# A minibinder on the helical face of a bacterial cyclase

The binder covers a patch of a bacterial cyclase formed mostly by helices, with a few strand and loop residues between them. Methionine, leucine and aromatic side chains lie here alongside glutamines and charged residues. The binder, a 92-residue helical miniprotein, meets this surface mainly with its first helix, the loop after it, and parts of helices 2 and 4.

Target sequence: MVRESPFGDSRGSKTKKEINVITLIARHQVADWDKWFAVYEEQRGQLAGMGVTGEAALRSTTDGNDVVVRHEFDSLEAAEEFIKQTENPEMAEALRAGGVDPDTLTMELFHCH

Starting binder: SFFALYAFGVDPEAVAEELIEEVGALLAEGGSSEEREELARLVRALRASHEELKRLEREGKVNSPEYRRVFEEFIRLLVELARRRDEARARQ

Here is the predicted structure of the unmutated complex.
């Protein structure tokens, strides 16, 4: 017997907020995971000021300096603005100075369903 | 913005502090008085721009043109400091 989905039952009612979550997957090499993560851990609480509504840092199981950072945004516009800021050449050099290799940086946006 | 760097695990204040310490040490070993004066001016400009960014953040203006201009100035100064670090290292 198939159980009905709660989503189907709630479609006709207002939720507290309609969520149009966009997930950014950013992948890059770091020079030193321990140093990089110590900084990330100290600063991750400030990401809400940029519209980042959720986050995680992931470390490759086969290359300890290969990192993925997942960021969630409430809208595509917020995610696109974030990416636009990171494409500035000066930003790339600031990342390098901080131990993130901008030449390996990839970023992709996904709708979260 | 400043927060974009945090999202990538870079603390620009910490980077600035590390660069200032290294460049200062390198210039103490082999730098001219002119280079030390230039470093001092660069440090003051970095501190001023950083304080302005913090003020604008407290005022809720992180999306403003003013914040963007000051942020770009801070990053330009940081990159200049890194360039001086590389030049000073090359003389070692």
């Amino acid at each position: 017997m198939v159980r009905e989905s709660p989503f189907g039952d709630s479609r006709g009612s207002k939720t507290k907020k309609e969520i149009n979550v966009i997930t950014l997957i950013a992948r890059h090499q770091v020079a030193d995971w321990d140093k990089w993560f110590a900084v990330y851990e100290e600063q991750r609480g400030q990401l809400a000021g940029m519209g980042v509504t959720g986050e995680a840092a992931l470390r490759s199981t086969t290359d300890g300096n290969d990192v993925v950072v997942r960021h969630e945004f409430d809208s595509l516009e917020a995610a696109e603005e974030f990416i636009k800021q990171t494409e500035n050449p000066e930003m790339a050099e600031a990342l390098r100075a901080g131990g993130v290799d901008p030449d390996t940086l990839t970023m992709e946006l996904f709708h979260c369903h | 913005s400043f927060f974009a760097l945090y999202a990538f695990g870079v603390d620009p204040e910490a980077v600035a502090e590390e660069l200032i310490e290294e460049v200062g040490a390198l210039l103490a070993e082999g730098g001219s008085s002119e280079e030390r004066e230039e470093l001092a001016r660069l440090v003051r400009a970095l501190r001023a721009s950083h304080e302005e960014l913090k003020r604008l953040e407290r005022e809720g203006k992180v999306n403003s043109p003013e914040y963007r201009r000051v942020f770009e100035e801070f990053i330009r100064l940081l990159v200049e400091l890194a360039r001086r670090r590389d030049e000073a290292r090359a003389r070692q």

Nothing here is measured: the structures are computed, and each outcome comes from comparing predicted interfaces. All swaps are in the binder, and each mutant is built on the running best and compared with it.

## The first helix and the following loop

The first mutant combines S1I and L5Q. Binder Ser1 hydrogen-bonds to target Gln85, and Leu5 rests against target Met91, Ala94 and Leu95. Predicted affinity is much lower, and the mutant cannot be placed reliably on the target. Isoleucine has no hydroxyl, and glutamine brings an amide to a nonpolar patch. Either could be costly, and the pair does not separate them.

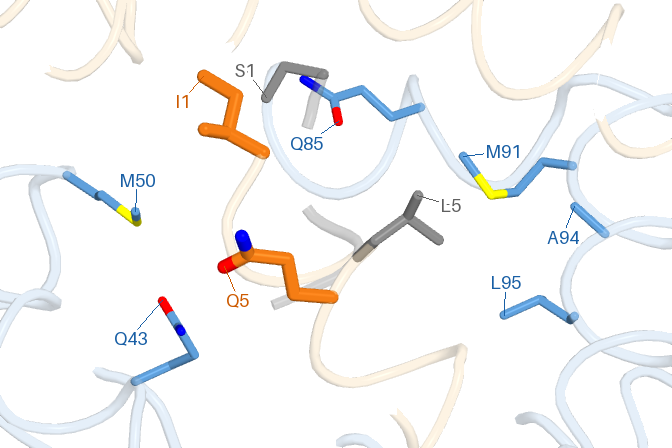
S1I and L5Q near target Gln85, Met91, Ala94 and Leu95, with old side chains in gray, new ones in orange and target residues in blue. Each close-up shows one of several predicted models, with close polar atoms joined by dashes; some don't hold up in repeat predictions, and the text doesn't count them.

F3Q and F8V replace two aromatic rings. Binder Phe3 touches target Met50, while Phe8 reaches target His28, Phe82, Thr86, Leu95 and Leu105 and makes a backbone hydrogen bond to target Trp36. The pair is predicted to impair binding. Gln3 still meets Met50, and Val8 keeps the backbone bond, but its side chain reaches only target Leu95. Valine probably leaves the pocket underfilled, though Gln3 may share the blame.

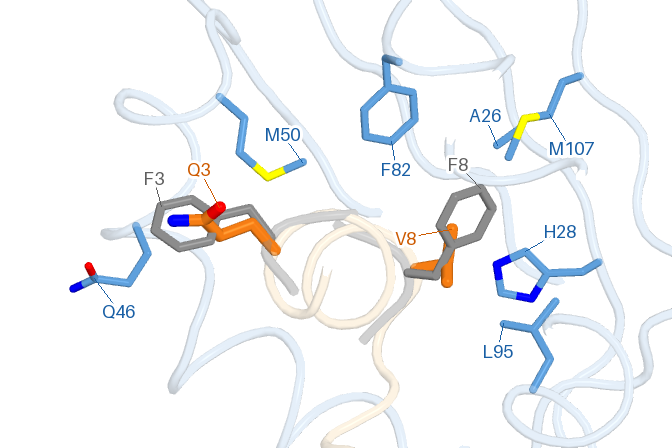
F3Q and F8V with target His28, Met50, Phe82 and Leu95.

Y6L changes the binder tyrosine that lies against target Gln43. Predicted affinity is essentially unchanged. Leucine makes the same contact, which suggests that neither the ring nor its hydroxyl is essential. The starting design remains the running best.

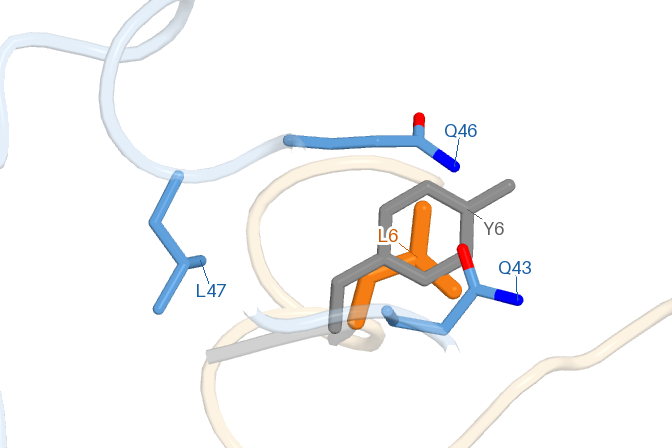
Y6L beside target Gln43, Gln46 and Leu47.

Next come G9I and V15Y. Binder Gly9, in the loop, only grazes target Trp36, Val39 and Tyr40, and Val15 in helix 2 contacts target Ala97. These swaps are predicted to impair binding severely, and no dependable complex emerges. Glycine allows backbone angles that branched isoleucine resists, and tyrosine needs much more room than valine, so either could disturb the fit.

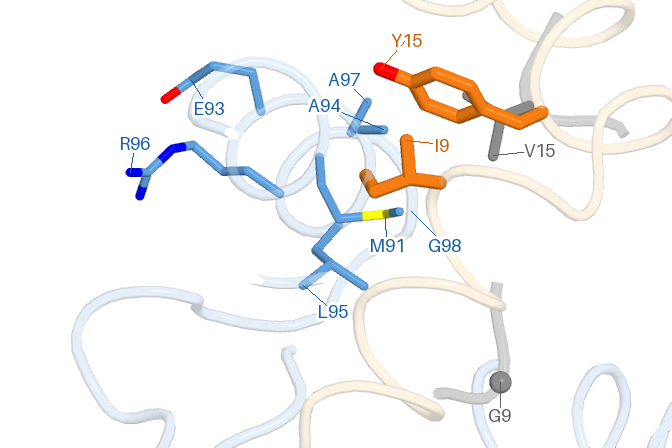
G9I and V15Y, laid onto the earlier design's pose, with target Ala94, Leu95, Ala97 and Gly98.

L5K with F8L alters the two binder residues of this helix that touch target Leu95; Leu5 also meets target Met91 and Ala94, and Phe8 sits by target Phe82 and Leu105. Predicted affinity drops sharply, leaving the binding geometry uncertain. Burying a lysine charge is generally expensive, and leucine may fill the pocket less well than a ring, but their separate effects are unknown.

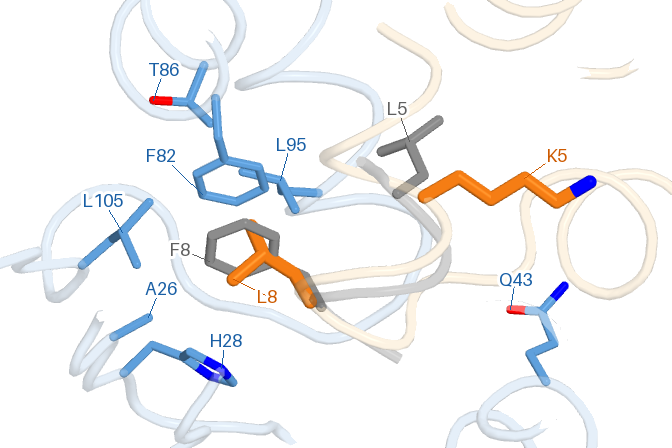
L5K and F8L among target His28, Phe82, Thr86, Leu95 and Leu105.

## The Gln43 edge and helix 4

D11N and D86R each remove a negative charge. Binder Asp11 brushes target Val39 and Gln43, while Asp86 in helix 4 has no consistent partner on the target. Predicted affinity is much higher, and this mutant becomes the running best. Asn11 hydrogen-bonds to target Gln43, though Arg86 makes no lasting contact. Elsewhere, binder Tyr6 gains a backbone hydrogen bond to Gln43 and a contact with target Met50, and binder Ala4 meets target Gln85.

An amide can both donate and accept hydrogen bonds, making it a plausible partner for glutamine. A less negative binder may also suit the target's nearby glutamates. Neither swap can be credited alone.

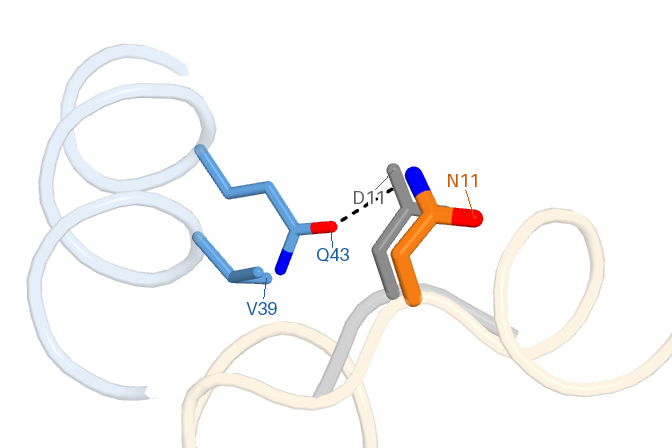
D11N next to target Val39 and Gln43.

V79R changes a helix 4 valine that leans on target Glu93. The swap is predicted to impair binding strongly. Arg79 still touches Glu93 but forms no salt bridge, while binder Arg76 loses target Glu90 and binder Leu78 loses target Ala94. The long side chain may push the helices apart, outweighing any benefit of opposite charges.

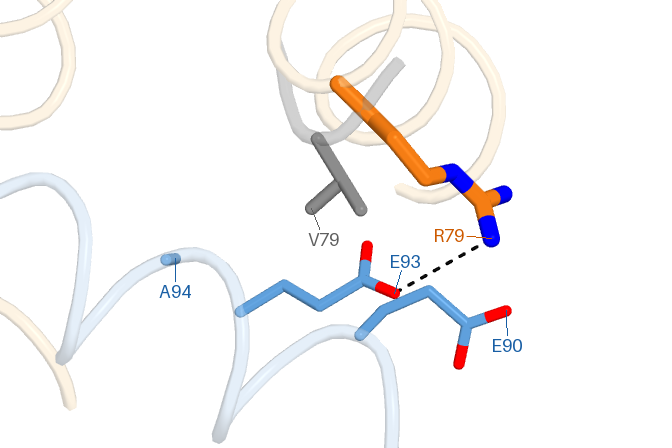
V79R facing target Glu90, Glu93 and Ala94.

## Around target Met50, Phe82 and Leu95

F3Y and V10Q add polar groups at two nonpolar contacts: binder Phe3 with target Met50, and binder Val10 with target Leu95 and Gly98. Predicted affinity is far lower, with no trustworthy placement of the binder. Glutamine seems poorly suited to the spot beside target Leu95, although this mutant cannot assign the loss to one swap.

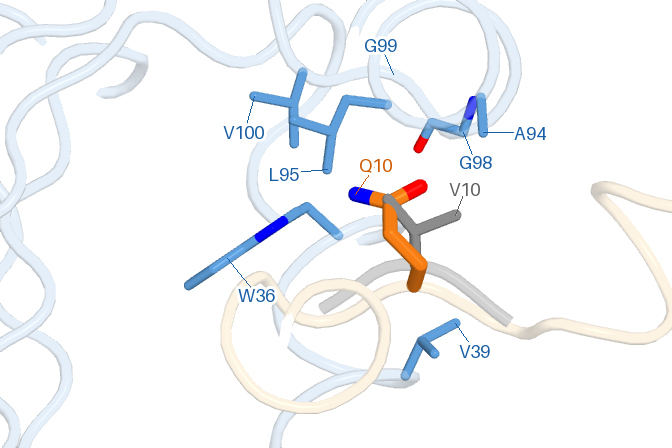
V10Q near target Trp36, Leu95, Gly98 and Val100.

F3Y alone adds just a hydroxyl to the ring against target Met50. This is predicted to impair binding. Tyr3 keeps that contact, but binder Tyr6 loses its backbone bond to target Gln43, and binder Leu78 leaves target Ala94. The added polarity may shift how the binder sits. The loss is smaller than with the pair, suggesting that V10Q did additional harm.

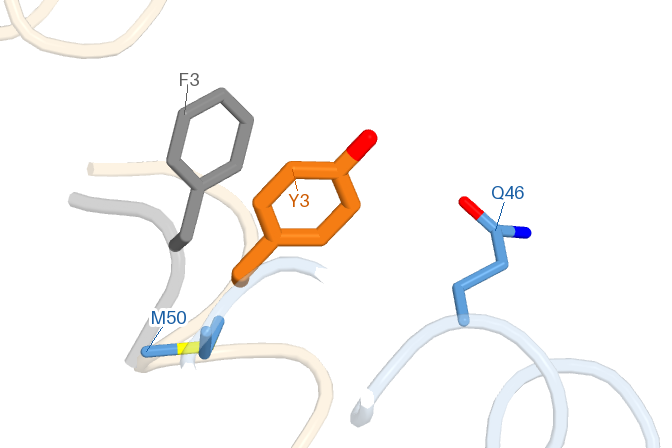
F3Y beside target Gln46 and Met50.

A4V enlarges the binder alanine that touches target Phe82 and Gln85. Predicted affinity is higher, so Val4 joins the running best. Valine keeps both partners, and its extra methyl groups probably fill the space beside the target's ring more snugly. The gain comes despite binder Arg76 and Leu78 losing contact with target Glu90 and Ala94, so losing those contacts need not be harmful in itself.

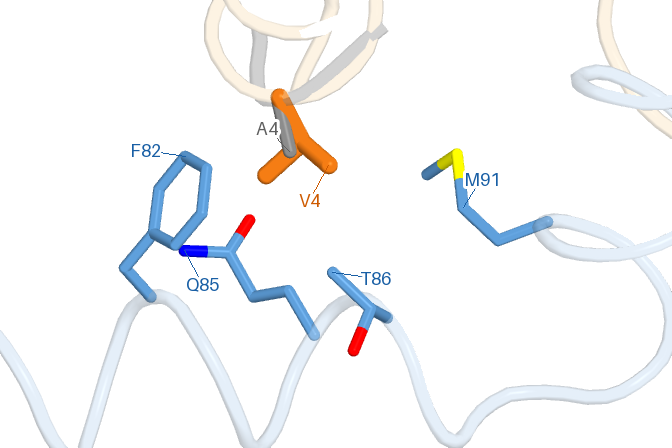
A4V with target Phe82, Gln85, Thr86 and Met91.

G9Y and V10S change neighbouring loop residues. Binder Gly9 skims target Trp36, Val39, Tyr40 and Gln43. Binder Val10 lies against target Leu95 and Gly98, with a backbone hydrogen bond to Gln43. The prediction is for much lower affinity, and the complex has no well-defined arrangement. Tyrosine may crowd the loop, while serine gives up nonpolar surface. This fits the earlier losses involving these positions, though neither has been changed alone.

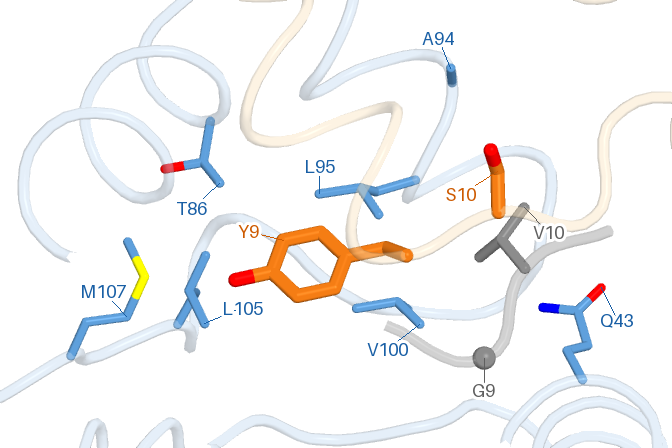
G9Y and V10S, laid onto the earlier design's pose, with target Gln43, Leu95, Val100 and Leu105.

## The target's Glu90 to Ala97 stretch and the rim

R85L replaces a helix 4 arginine that makes only a glancing contact with target Ala97. The swap is predicted to improve binding and is carried into the running best. Leu85 has no persistent target contact, so its own contacts do not explain the gain. Binder Phe2 now meets target Glu90 and Met91, and binder Val79 reaches target Ala94, while binder Phe3 leaves target Leu47, Met50 and Val52. The effect may be indirect, through a shift in how the binder is seated.

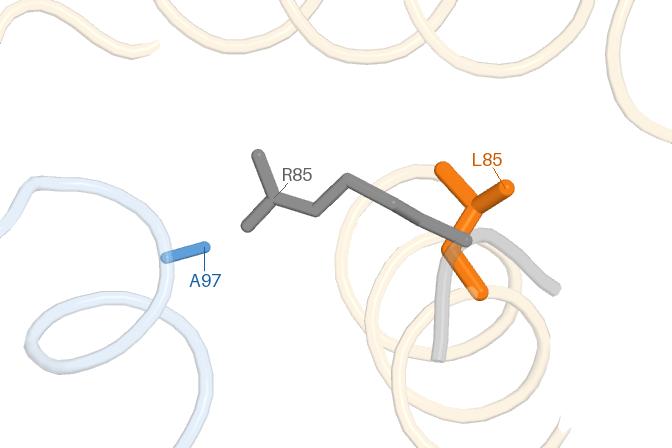
R85L near target Ala97.

L5R changes only the binder leucine nestled against target Met91, Ala94 and Leu95. Predicted affinity falls steeply, and the binder finds no convincing position. This isolates position 5: a long, charged side chain appears incompatible with the nonpolar patch, consistent with the mutants that carried glutamine or lysine here.

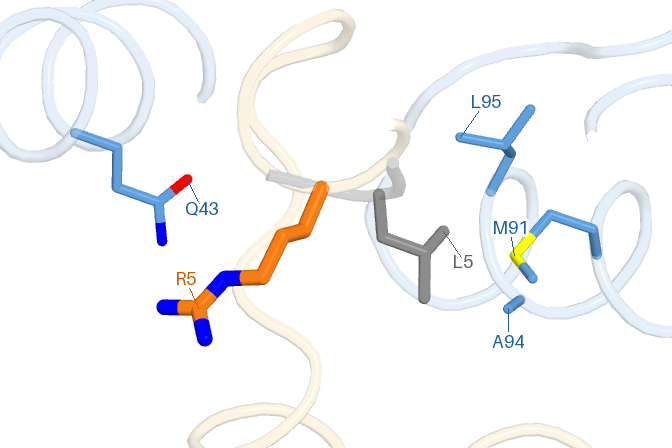
L5R among target Gln43, Met91, Ala94 and Leu95.

A14R and E51A alter binder helices 2 and 3, where neither original residue regularly touches the target. Predicted affinity stays about the same, and the swaps are not kept. Arg14 reaches target Val39 and forms a salt bridge with target Glu42, while Ala51 stays out of contact. An exposed salt bridge may gain little because water competes for both charges.

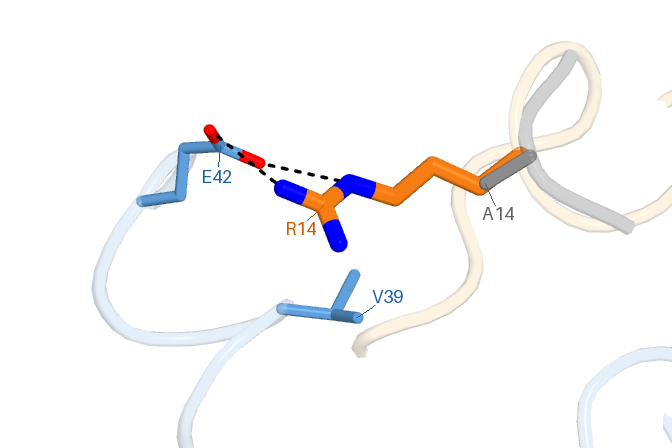
A14R with target Val39 and Glu42.

V79A trims the binder valine that now touches target Glu90, Glu93 and Ala94. It is predicted to leave binding much as it was, and the running best keeps valine. Ala79 retains both glutamate contacts, binder Leu78 takes over at target Ala94, and binder Arg83 meets target Glu93. Neighbours seem able to compensate for a smaller residue, whereas arginine may simply have been too bulky.

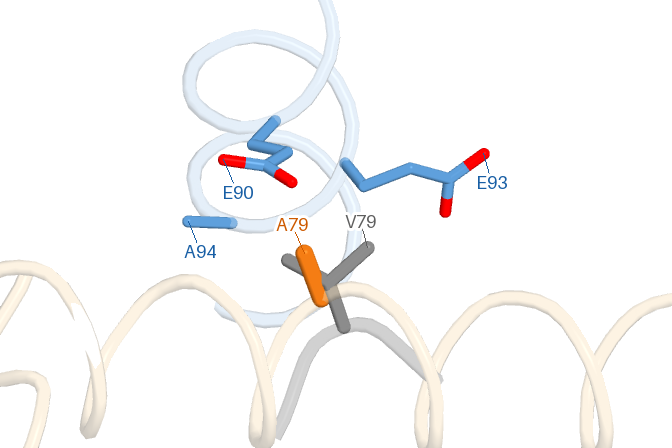
V79A opposite target Glu90, Glu93 and Ala94.

E38R reverses a charge on binder helix 3, at a position with no stable target contact. Predicted affinity hardly moves, and the swap is set aside. Arg38 also stays clear of the target, suggesting that added positive charge this far away offers little.

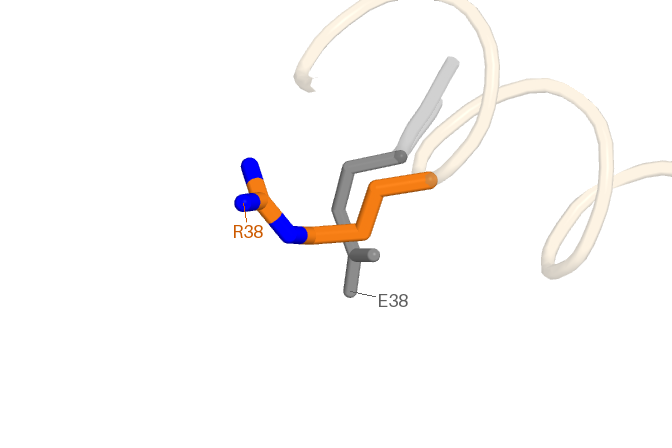
E38R, with no target residue close enough to be drawn.

A14R by itself lengthens the helix 2 alanine, which has no regular target partner. Binding is predicted to be about the same, so the running best stands. Arg14 again touches target Val39 and pairs with target Glu42. This makes it unlikely that E51A was masking a benefit: the new salt bridge appears to bring no net gain.

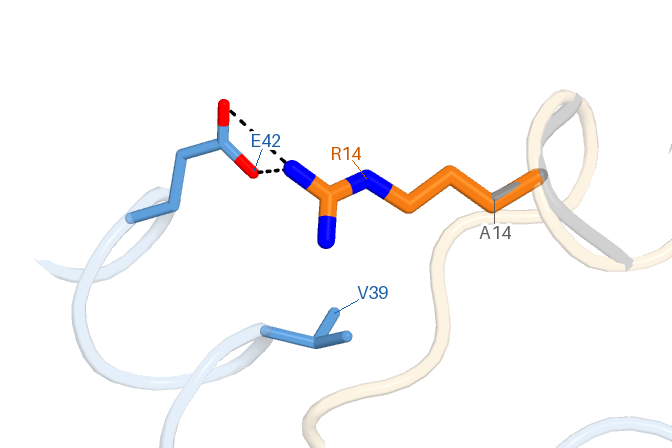
A14R alone, beside target Val39 and Glu42.

## The whole interface

The best design overall carries A4V, D11N, R85L and D86R. Its predicted affinity is much higher than that of the starting binder, and its interface is modelled with confidence.

Final binder: SFFVLYAFGVNPEAVAEELIEEVGALLAEGGSSEEREELARLVRALRASHEELKRLEREGKVNSPEYRRVFEEFIRLLVELARRLREARARQ

In this complex, binder Val4 also reaches target Met91. Binder Arg86 forms a salt bridge with target Glu93, though it lies near the like charge of target Arg96. Target Gln43 bonds to the backbone of binder Tyr6 and Val10, while the Asn11 bond seen earlier is not among the main contacts.

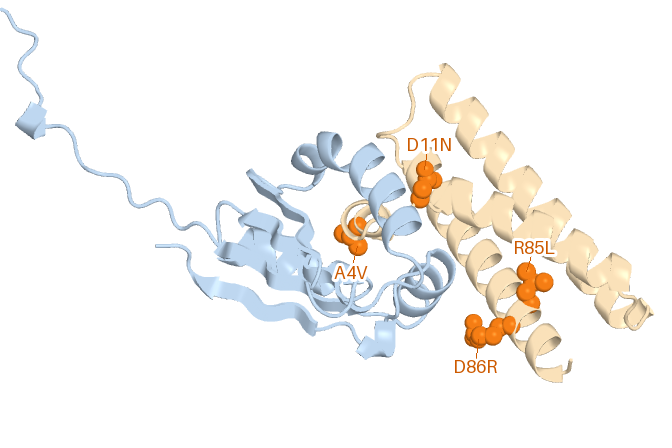
The final complex, with the target in pale blue, the binder in pale orange and side chains that differ from the start as orange spheres.

## What this target wants from a binder

The predictions favor a nonpolar core on the binder's first helix and loop. Leucine at position 5 suits target Met91, Ala94 and Leu95, and valine suits position 4 better than alanine, beside target Phe82. They also favor keeping Phe8 in the pocket of target Phe82, Thr86, Leu95 and Leu105, with glycine at 9 and valine at 10, although those three were changed only in pairs. Backbone hydrogen bonds to target Trp36, Gln43, His71 and Gln85 surround this core.

Toward the edges, the predictions favor Asn11 and Arg86 together, leucine at 85, and a compact valine or alanine at 79. Phenylalanine is preferred to tyrosine at 3, while position 6 accepts tyrosine or leucine.

The changes to avoid are charge at binder position 5 and a long side chain such as arginine at 79, and probably also polar residues at 5 or 10, smaller ones at 8 and bulk at 9. Extra positive charge at 14 or 38 brings no predicted benefit, even where it forms a salt bridge.